Side-chain swaps in an antibody Fv against a bacterial acyl carrier protein

The starting design was an antibody Fv modelled against a largely acidic patch of loops and adjoining helical residues on a bacterial acyl carrier protein.

Target sequence: MTHDELFSKVKEILVKDFEIDEADVVPEAHLVNDLDLDSIDFIDLVVKTKEFIPGRIDPEIFKSVRTVEDAVTTLLPYTEQ

Starting design: VH: QVQLQQSGPELVRPGASVKMSCKASGYTSKSISIHWVKQRPGQALEWIGMIFLKRGTTTLNQKFRGKATLNVDKSSNTAYMQLSSLTSEDSAVYYCARQKYGTLYWGQGTTLTVSS VL: DIQMTQSPASLSASVGETVTITCRASENINSFLTWYQQKQGKSPQLLVYNANKLAEGVPSRFSGSGSGTQFSLKINSLQPEDFGGYFCQHDYDNPYTFGGGTKLEVK

All structures and outcomes here were predicted from modelled complexes of the two proteins, and none was measured. Binder residues carry H: or L: for the heavy or light chain, and unprefixed residues belong to the target. Numbering is sequential along each chain.

The Fv gathered around Asn33, Asp34 and Asp36. H:Phe52 lay against all three, H:Arg55 and H:Thr57 held Asp36, CDR-H3 hydrogen-bonded to Asp34, and both chains bonded to Asn33. The light chain also met His30, Arg66 and Thr67. Each trial was built on and compared with the best design so far, called the template.

1. The first swap put isoleucine in place of H:Ser31, a CDR-H1 residue that only grazed Asp36. The variant was predicted to bind far worse. It gave no reliable pose, so the contacts could not explain the loss, though a bulky hydrophobic group may suit this polar edge poorly.

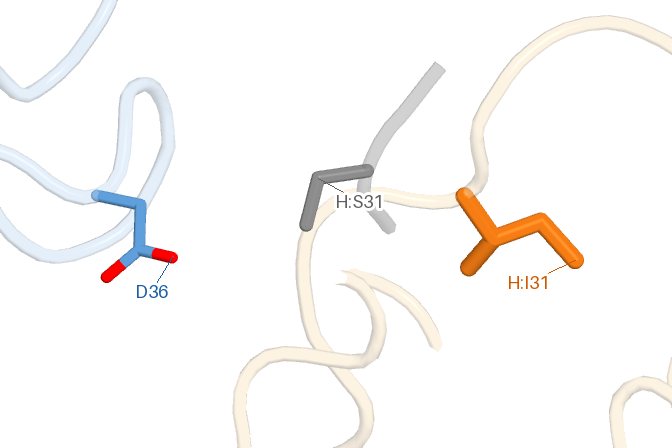
Isoleucine in place of H:Ser31, overlaid on the template's pose near Asp36, with the old side chain gray, the new one orange and target residues blue. Each close-up shows one of several predicted models, with close polar atoms joined by dashes; the discussion ignores those that don't recur across predictions.

2. Histidine was tried in place of H:Lys54 in CDR-H2, which had no consistent contact with the target. Predicted binding was reduced, and the complex could not be modelled with confidence. One possibility is that the lysine helped attract this acidic protein from a distance, which a mostly neutral histidine would do less well.

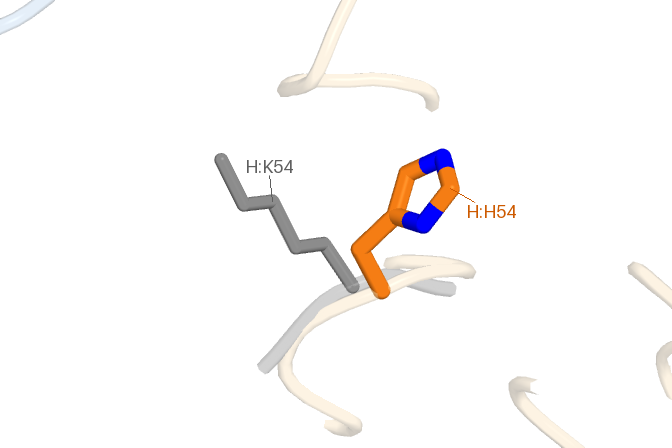
Histidine in place of H:Lys54, with no target residue near enough to be drawn.

3. Leucine went in place of H:Tyr101, whose side chain rested on Val26, Glu28 and Ala29 while its backbone bonded to Asp34. This design was predicted to bind worse. Its placement was uncertain, but leucine probably could not cover the stretch spanned by the broad, flat ring.

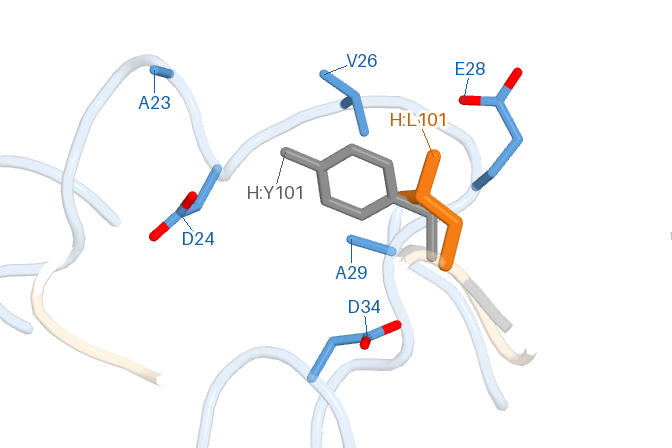
Leucine in place of H:Tyr101, shown with Val26, Glu28, Ala29 and Asp34.

4. In CDR-L3, tyrosine was put in place of L:Asp91, which touched His30 and hydrogen-bonded to it through both backbone and side chain. Predicted binding was reduced. No dependable pose emerged; in this template, the ring may not have made up for the lost carboxylate bond.

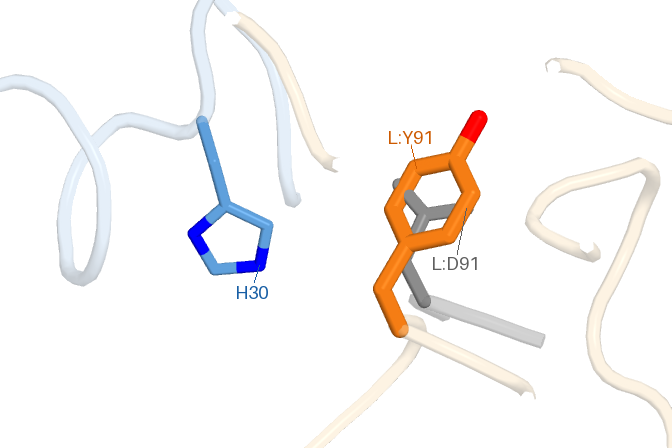
Tyrosine in place of L:Asp91, beside His30.

5. This trial combined histidine in place of H:Lys54, which lacked a steady partner, with tyrosine in place of L:Asp91, the partner of His30. The pair was predicted to bind worse than the template. There were no trustworthy contacts to inspect, and no sign that either swap rescued the other.

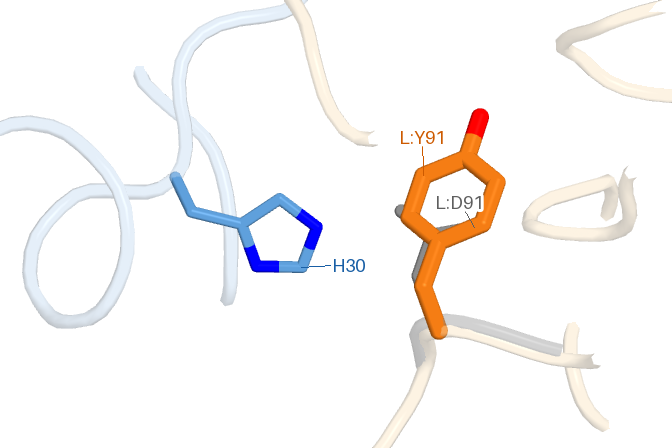
Tyrosine in place of L:Asp91 near His30, with the variant overlaid on the template's pose.

6. Isoleucine in place of L:Tyr92 came with tryptophan in place of L:Tyr96. The first tyrosine had lain against Arg66 and bonded to it through its own backbone, and the second had bonded to Asn33. Predicted binding was sharply reduced, with no well-defined pose. Losing the ring beside Arg66 or the hydroxyl beside Asn33 could each have contributed.

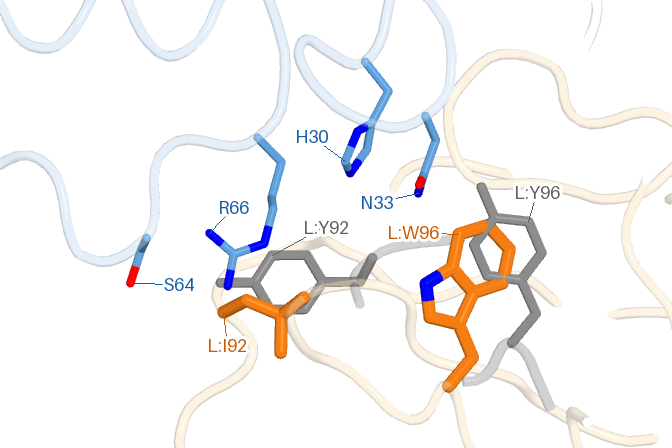
Isoleucine in place of L:Tyr92 and tryptophan in place of L:Tyr96, with His30, Asn33, Ser64 and Arg66.

7. The same partners of Arg66 and Asn33 were changed to histidine in place of L:Tyr92 and arginine in place of L:Tyr96. The result was predicted to bind worse and could not be placed reliably. Both new residues can form hydrogen bonds, so the shape or reach of at least one tyrosine seems to have mattered.

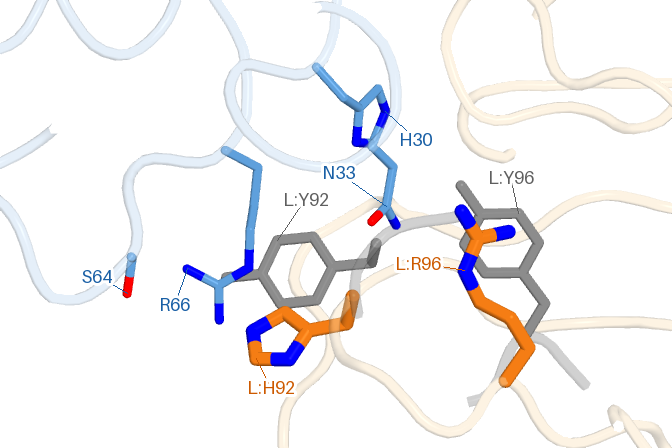
Histidine in place of L:Tyr92 and arginine in place of L:Tyr96, with His30, Asn33, Ser64 and Arg66.

8. Arginine was tried in place of L:Asn30, a CDR-L1 residue with no consistent target contact. The variant was predicted to bind far better. The arginine formed a salt bridge with Asp70 and a hydrogen bond to the backbone of Ser64. Its length and positive charge probably let it use partners beyond the reach of asparagine. This design became the template.

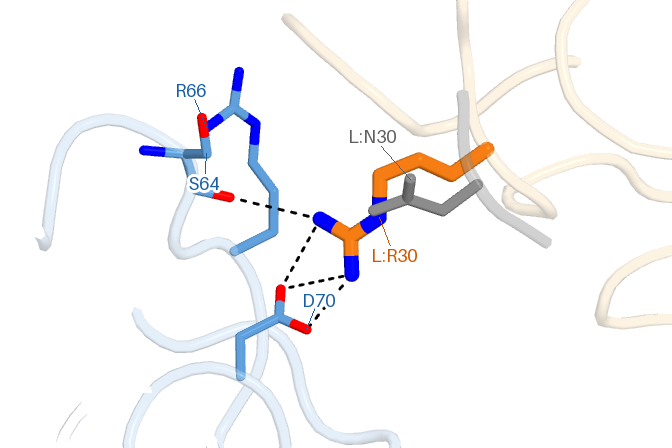
Arginine in place of L:Asn30, with Ser64, Arg66 and Asp70.

9. Tyrosine went in place of H:Ser31, which in this template bonded to the Asp34 backbone, and lysine in place of H:Phe52, which covered Asn33 through Asp36. Predicted binding was greatly reduced. The tyrosine lay against Ile20, Leu35 and Asp36, while the lysine paired with Asp36 and bonded to the Val32 backbone. However, hydrogen bonds from H:Thr57 to Asp36, H:Gln99 to Asp34 and L:Asn94 to Asn33 disappeared. The new contacts apparently came at the expense of the central network.

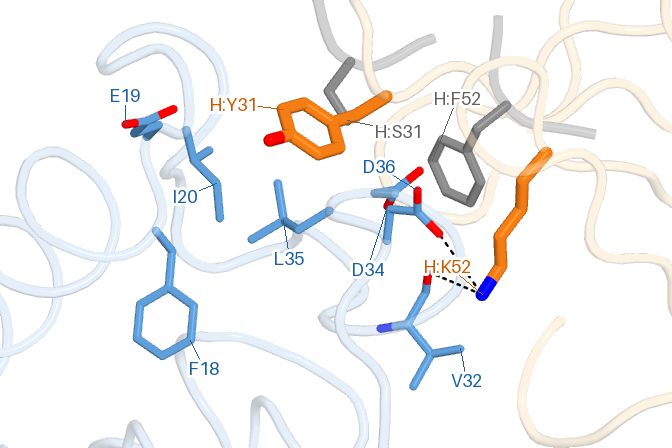
Tyrosine in place of H:Ser31 and lysine in place of H:Phe52, with Ile20, Val32, Asp34, Leu35 and Asp36.

10. Next came arginine in place of H:His35, which had no steady contact with the target. This variant was predicted to bind much worse. The arginine made a salt bridge with Asp34, and others appeared from H:Arg55 to Asp38 and Asp41 and from H:Lys100 to Asp24. Yet H:Ser33 lost its bond to the Asn33 backbone, and H:Gln99 lost its Asp34 bond and its packing against Asn33. The long side chain probably disturbed a close fit that extra charge pairs could not replace.

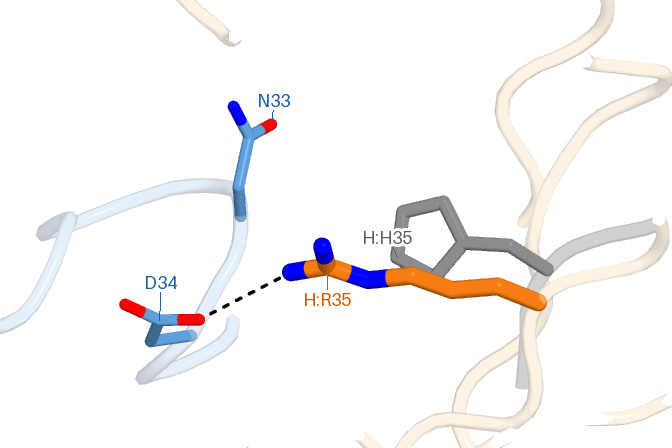
Arginine in place of H:His35, near Asn33 and Asp34.

11. Leucine in place of L:Arg30, the link to Ser64 and Asp70, was paired with serine in place of L:Asp91, which touched and bonded to His30. Predicted binding was strongly reduced, and no reliable pose was found. Leucine cannot make the arginine's polar contacts, a likely cost, although the serine's share was not separated.

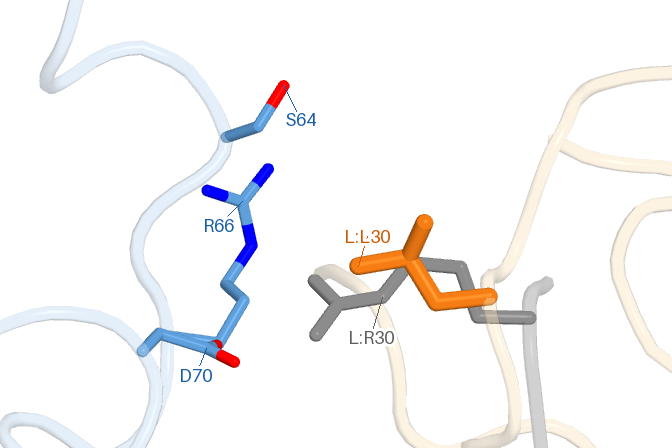
Leucine in place of L:Arg30, with Ser64, Arg66 and Asp70.

12. Asparagine went in place of H:Gln99, and tyrosine in place of L:Asp91. The glutamine had pressed against Asn33 and Asp34 and bonded to the latter, while the aspartate had touched and bonded to His30. Predicted binding was improved. H:Asn99 kept the Asp34 bond and added one to the Asn33 backbone, and L:Tyr91 rested against His30. Elsewhere, H:Lys30 met Asp21, the H:Ser31 backbone bonded to Asp24 and H:Tyr101 settled against Asp34, while L:Phe32 left Thr67. Since the same tyrosine had been unfavorable in trials 4 and 5, the shorter amide or the presence of L:Arg30 may have accommodated or outweighed it. Neither swap could be credited alone, and both joined L:Arg30 in the template.

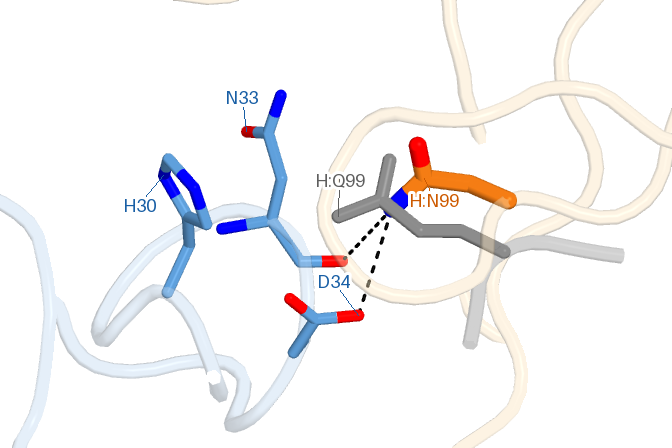
Asparagine in place of H:Gln99, with His30, Asn33 and Asp34.

13. Threonine in place of L:Tyr92 was combined with alanine in place of L:Asn94. The tyrosine had held Arg66 through packing and hydrogen bonds, and the asparagine had bonded to Asn33. The design was predicted to bind far worse. The Fv adopted a different pose, with the threonine backbone bonded to Lys11 and the alanine lacking a steady partner. Removing both CDR-L3 anchors probably left too little to hold the original orientation.

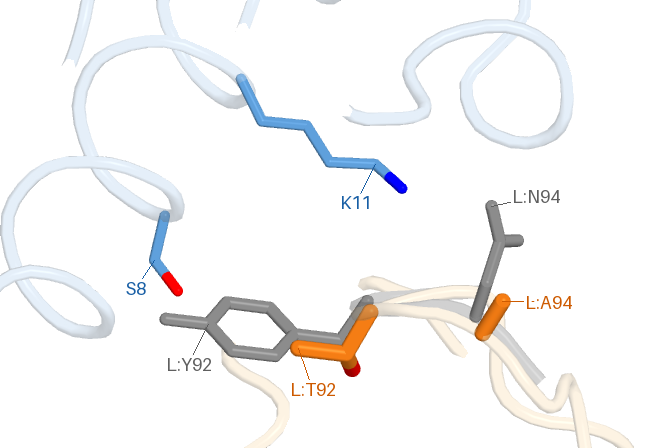
Threonine in place of L:Tyr92 and alanine in place of L:Asn94, with the template overlaid on the variant and Ser8 and Lys11 drawn.

14. Asparagine was put in place of H:Tyr101, which covered Val26, Glu28, Ala29 and Asp34, and glutamate in place of L:Tyr92, beside Arg66. Predicted binding was reduced. The asparagine kept only the backbone bond to Asp34, while the glutamate formed a salt bridge with Arg66 and a backbone bond to His30. A few contacts appeared elsewhere, but H:Ser31 and H:Ser33 lost their hydrogen bonds. The polar gains seemingly did not repay those losses and the missing aromatic surface.

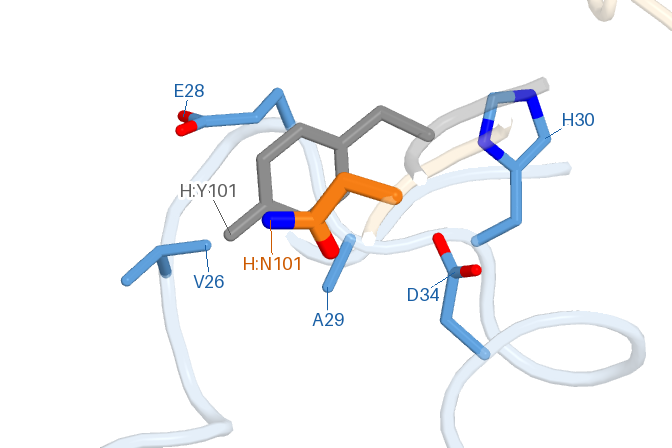
Asparagine in place of H:Tyr101, with Val26, Glu28, Ala29, His30 and Asp34.

15. This trial used serine in place of H:Phe52, which lay across Asn33, Asp34 and Asp36, and glutamine in place of L:Asn94, which bonded to Asn33. The pair was predicted to bind much worse. The serine bonded to Asp36, but the glutamine only brushed Asn33, and H:Ser31 and H:Thr57 lost hydrogen bonds even as H:Arg55 gained salt bridges to Asp38 and Asp41. The missing ring, the longer amide or both may have loosened the center.

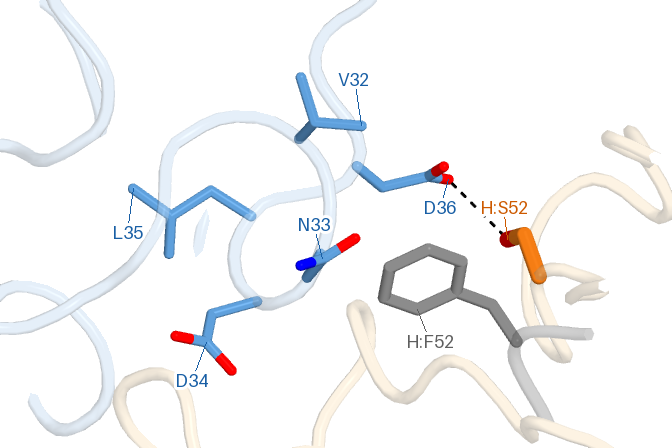
Serine in place of H:Phe52, beside the stretch from Val32 to Asp36.

16. Proline alone went in place of H:Phe52, the ring over Asn33, Asp34 and Asp36. Predicted binding was greatly reduced. Proline touched only Asp36, H:Thr57 let go of that residue, and H:Ser31 lost its bond to the Asp34 backbone, despite some gains at the edges. This single swap suggested that the phenyl ring both covered the target and supported neighboring contacts, though proline may also have strained the loop.

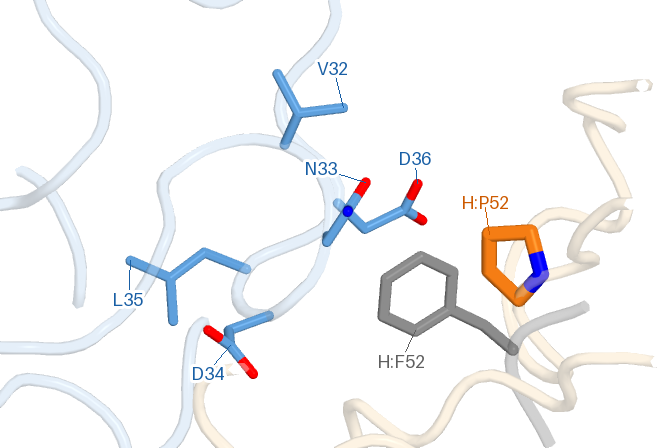
Proline in place of H:Phe52, beside the stretch from Val32 to Asp36.

17. Glutamine in place of H:Gly102, which by now only skimmed Asp34, accompanied leucine in place of L:Tyr96, a hydrogen-bond partner of Asn33. The variant was predicted to bind far worse. The Fv shifted, bringing the glutamine onto Phe42 and the leucine onto Ile43, and H:Ser31 and H:Arg55 lost hydrogen bonds. Added bulk at the glycine or loss of the tyrosine's bond could have driven the move.

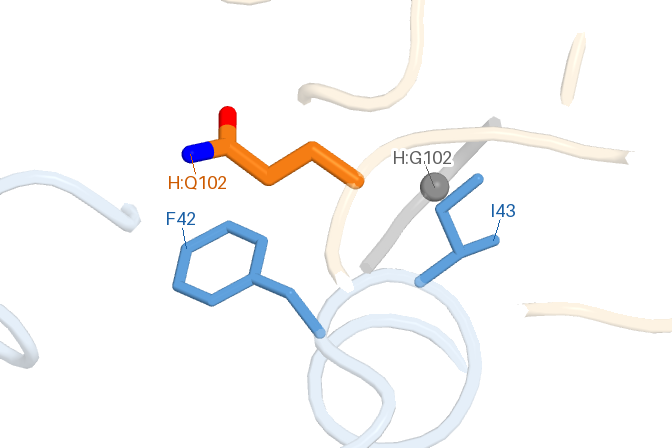
Glutamine in place of H:Gly102, with the template overlaid on the variant and Phe42 and Ile43 drawn.

18. Valine was tried in place of H:Arg55, which held Asp36 by a salt bridge and a hydrogen bond to its backbone. Predicted binding was sharply reduced. The Fv took up another pose, with the valine against Asn33. A short, neutral side chain can make neither interaction, so the arginine probably helped fix the orientation.

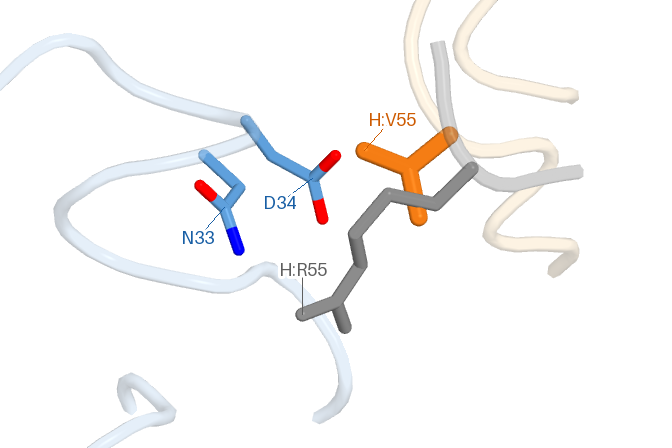
Valine in place of H:Arg55, with the template overlaid on the variant and Asn33 and Asp34 drawn.

The best design overall came from trial 12, with arginine in place of L:Asn30, asparagine in place of H:Gln99 and tyrosine in place of L:Asp91. It was predicted to bind far better than the starting design, and its interface was modelled with confidence.

Final design: VH: QVQLQQSGPELVRPGASVKMSCKASGYTSKSISIHWVKQRPGQALEWIGMIFLKRGTTTLNQKFRGKATLNVDKSSNTAYMQLSSLTSEDSAVYYCARNKYGTLYWGQGTTLTVSS VL: DIQMTQSPASLSASVGETVTITCRASENIRSFLTWYQQKQGKSPQLLVYNANKLAEGVPSRFSGSGSGTQFSLKINSLQPEDFGGYFCQHYYDNPYTFGGGTKLEVK

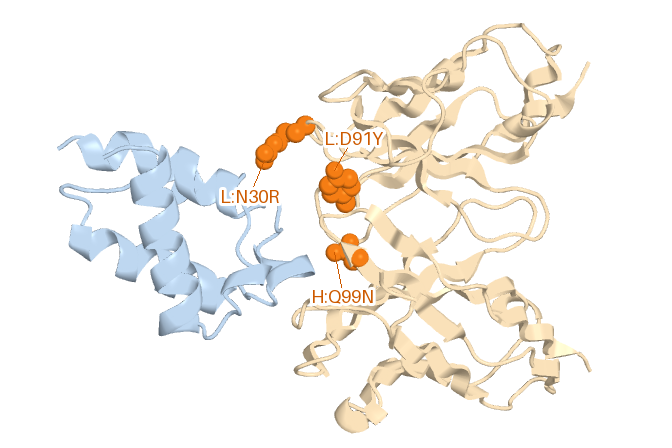
The whole final complex, with the target pale blue, the binder pale orange and side chains that differ from the start as orange spheres.

The predictions favored a close fit around Asn33, Asp34 and Asp36, with an aromatic ring at H:52, arginine at H:55, and hydrogen bonds from H:Ser31, H:Ser33, H:Thr57, H:Asn99, L:Asn94 and L:Tyr96. On the flanks, they favored tyrosine at H:101 over Val26, Glu28 and Ala29, and tyrosine at L:92 against Arg66, though L:92, L:94 and L:96 were changed only in paired swaps. The clearest gain came from a long, positive side chain at L:30 reaching Ser64 and Asp70. Tyrosine at L:91 appeared in an improved design only alongside H:Asn99 and L:Arg30.

The predictions went against removing the contacting aromatic rings, putting bulky residues at H:31 and giving up the positive residues of CDR-H2. Even on this acidic target, added salt bridges accompanied better predicted binding when they extended the rim, and worse predicted binding when central hydrogen bonds were lost along the way.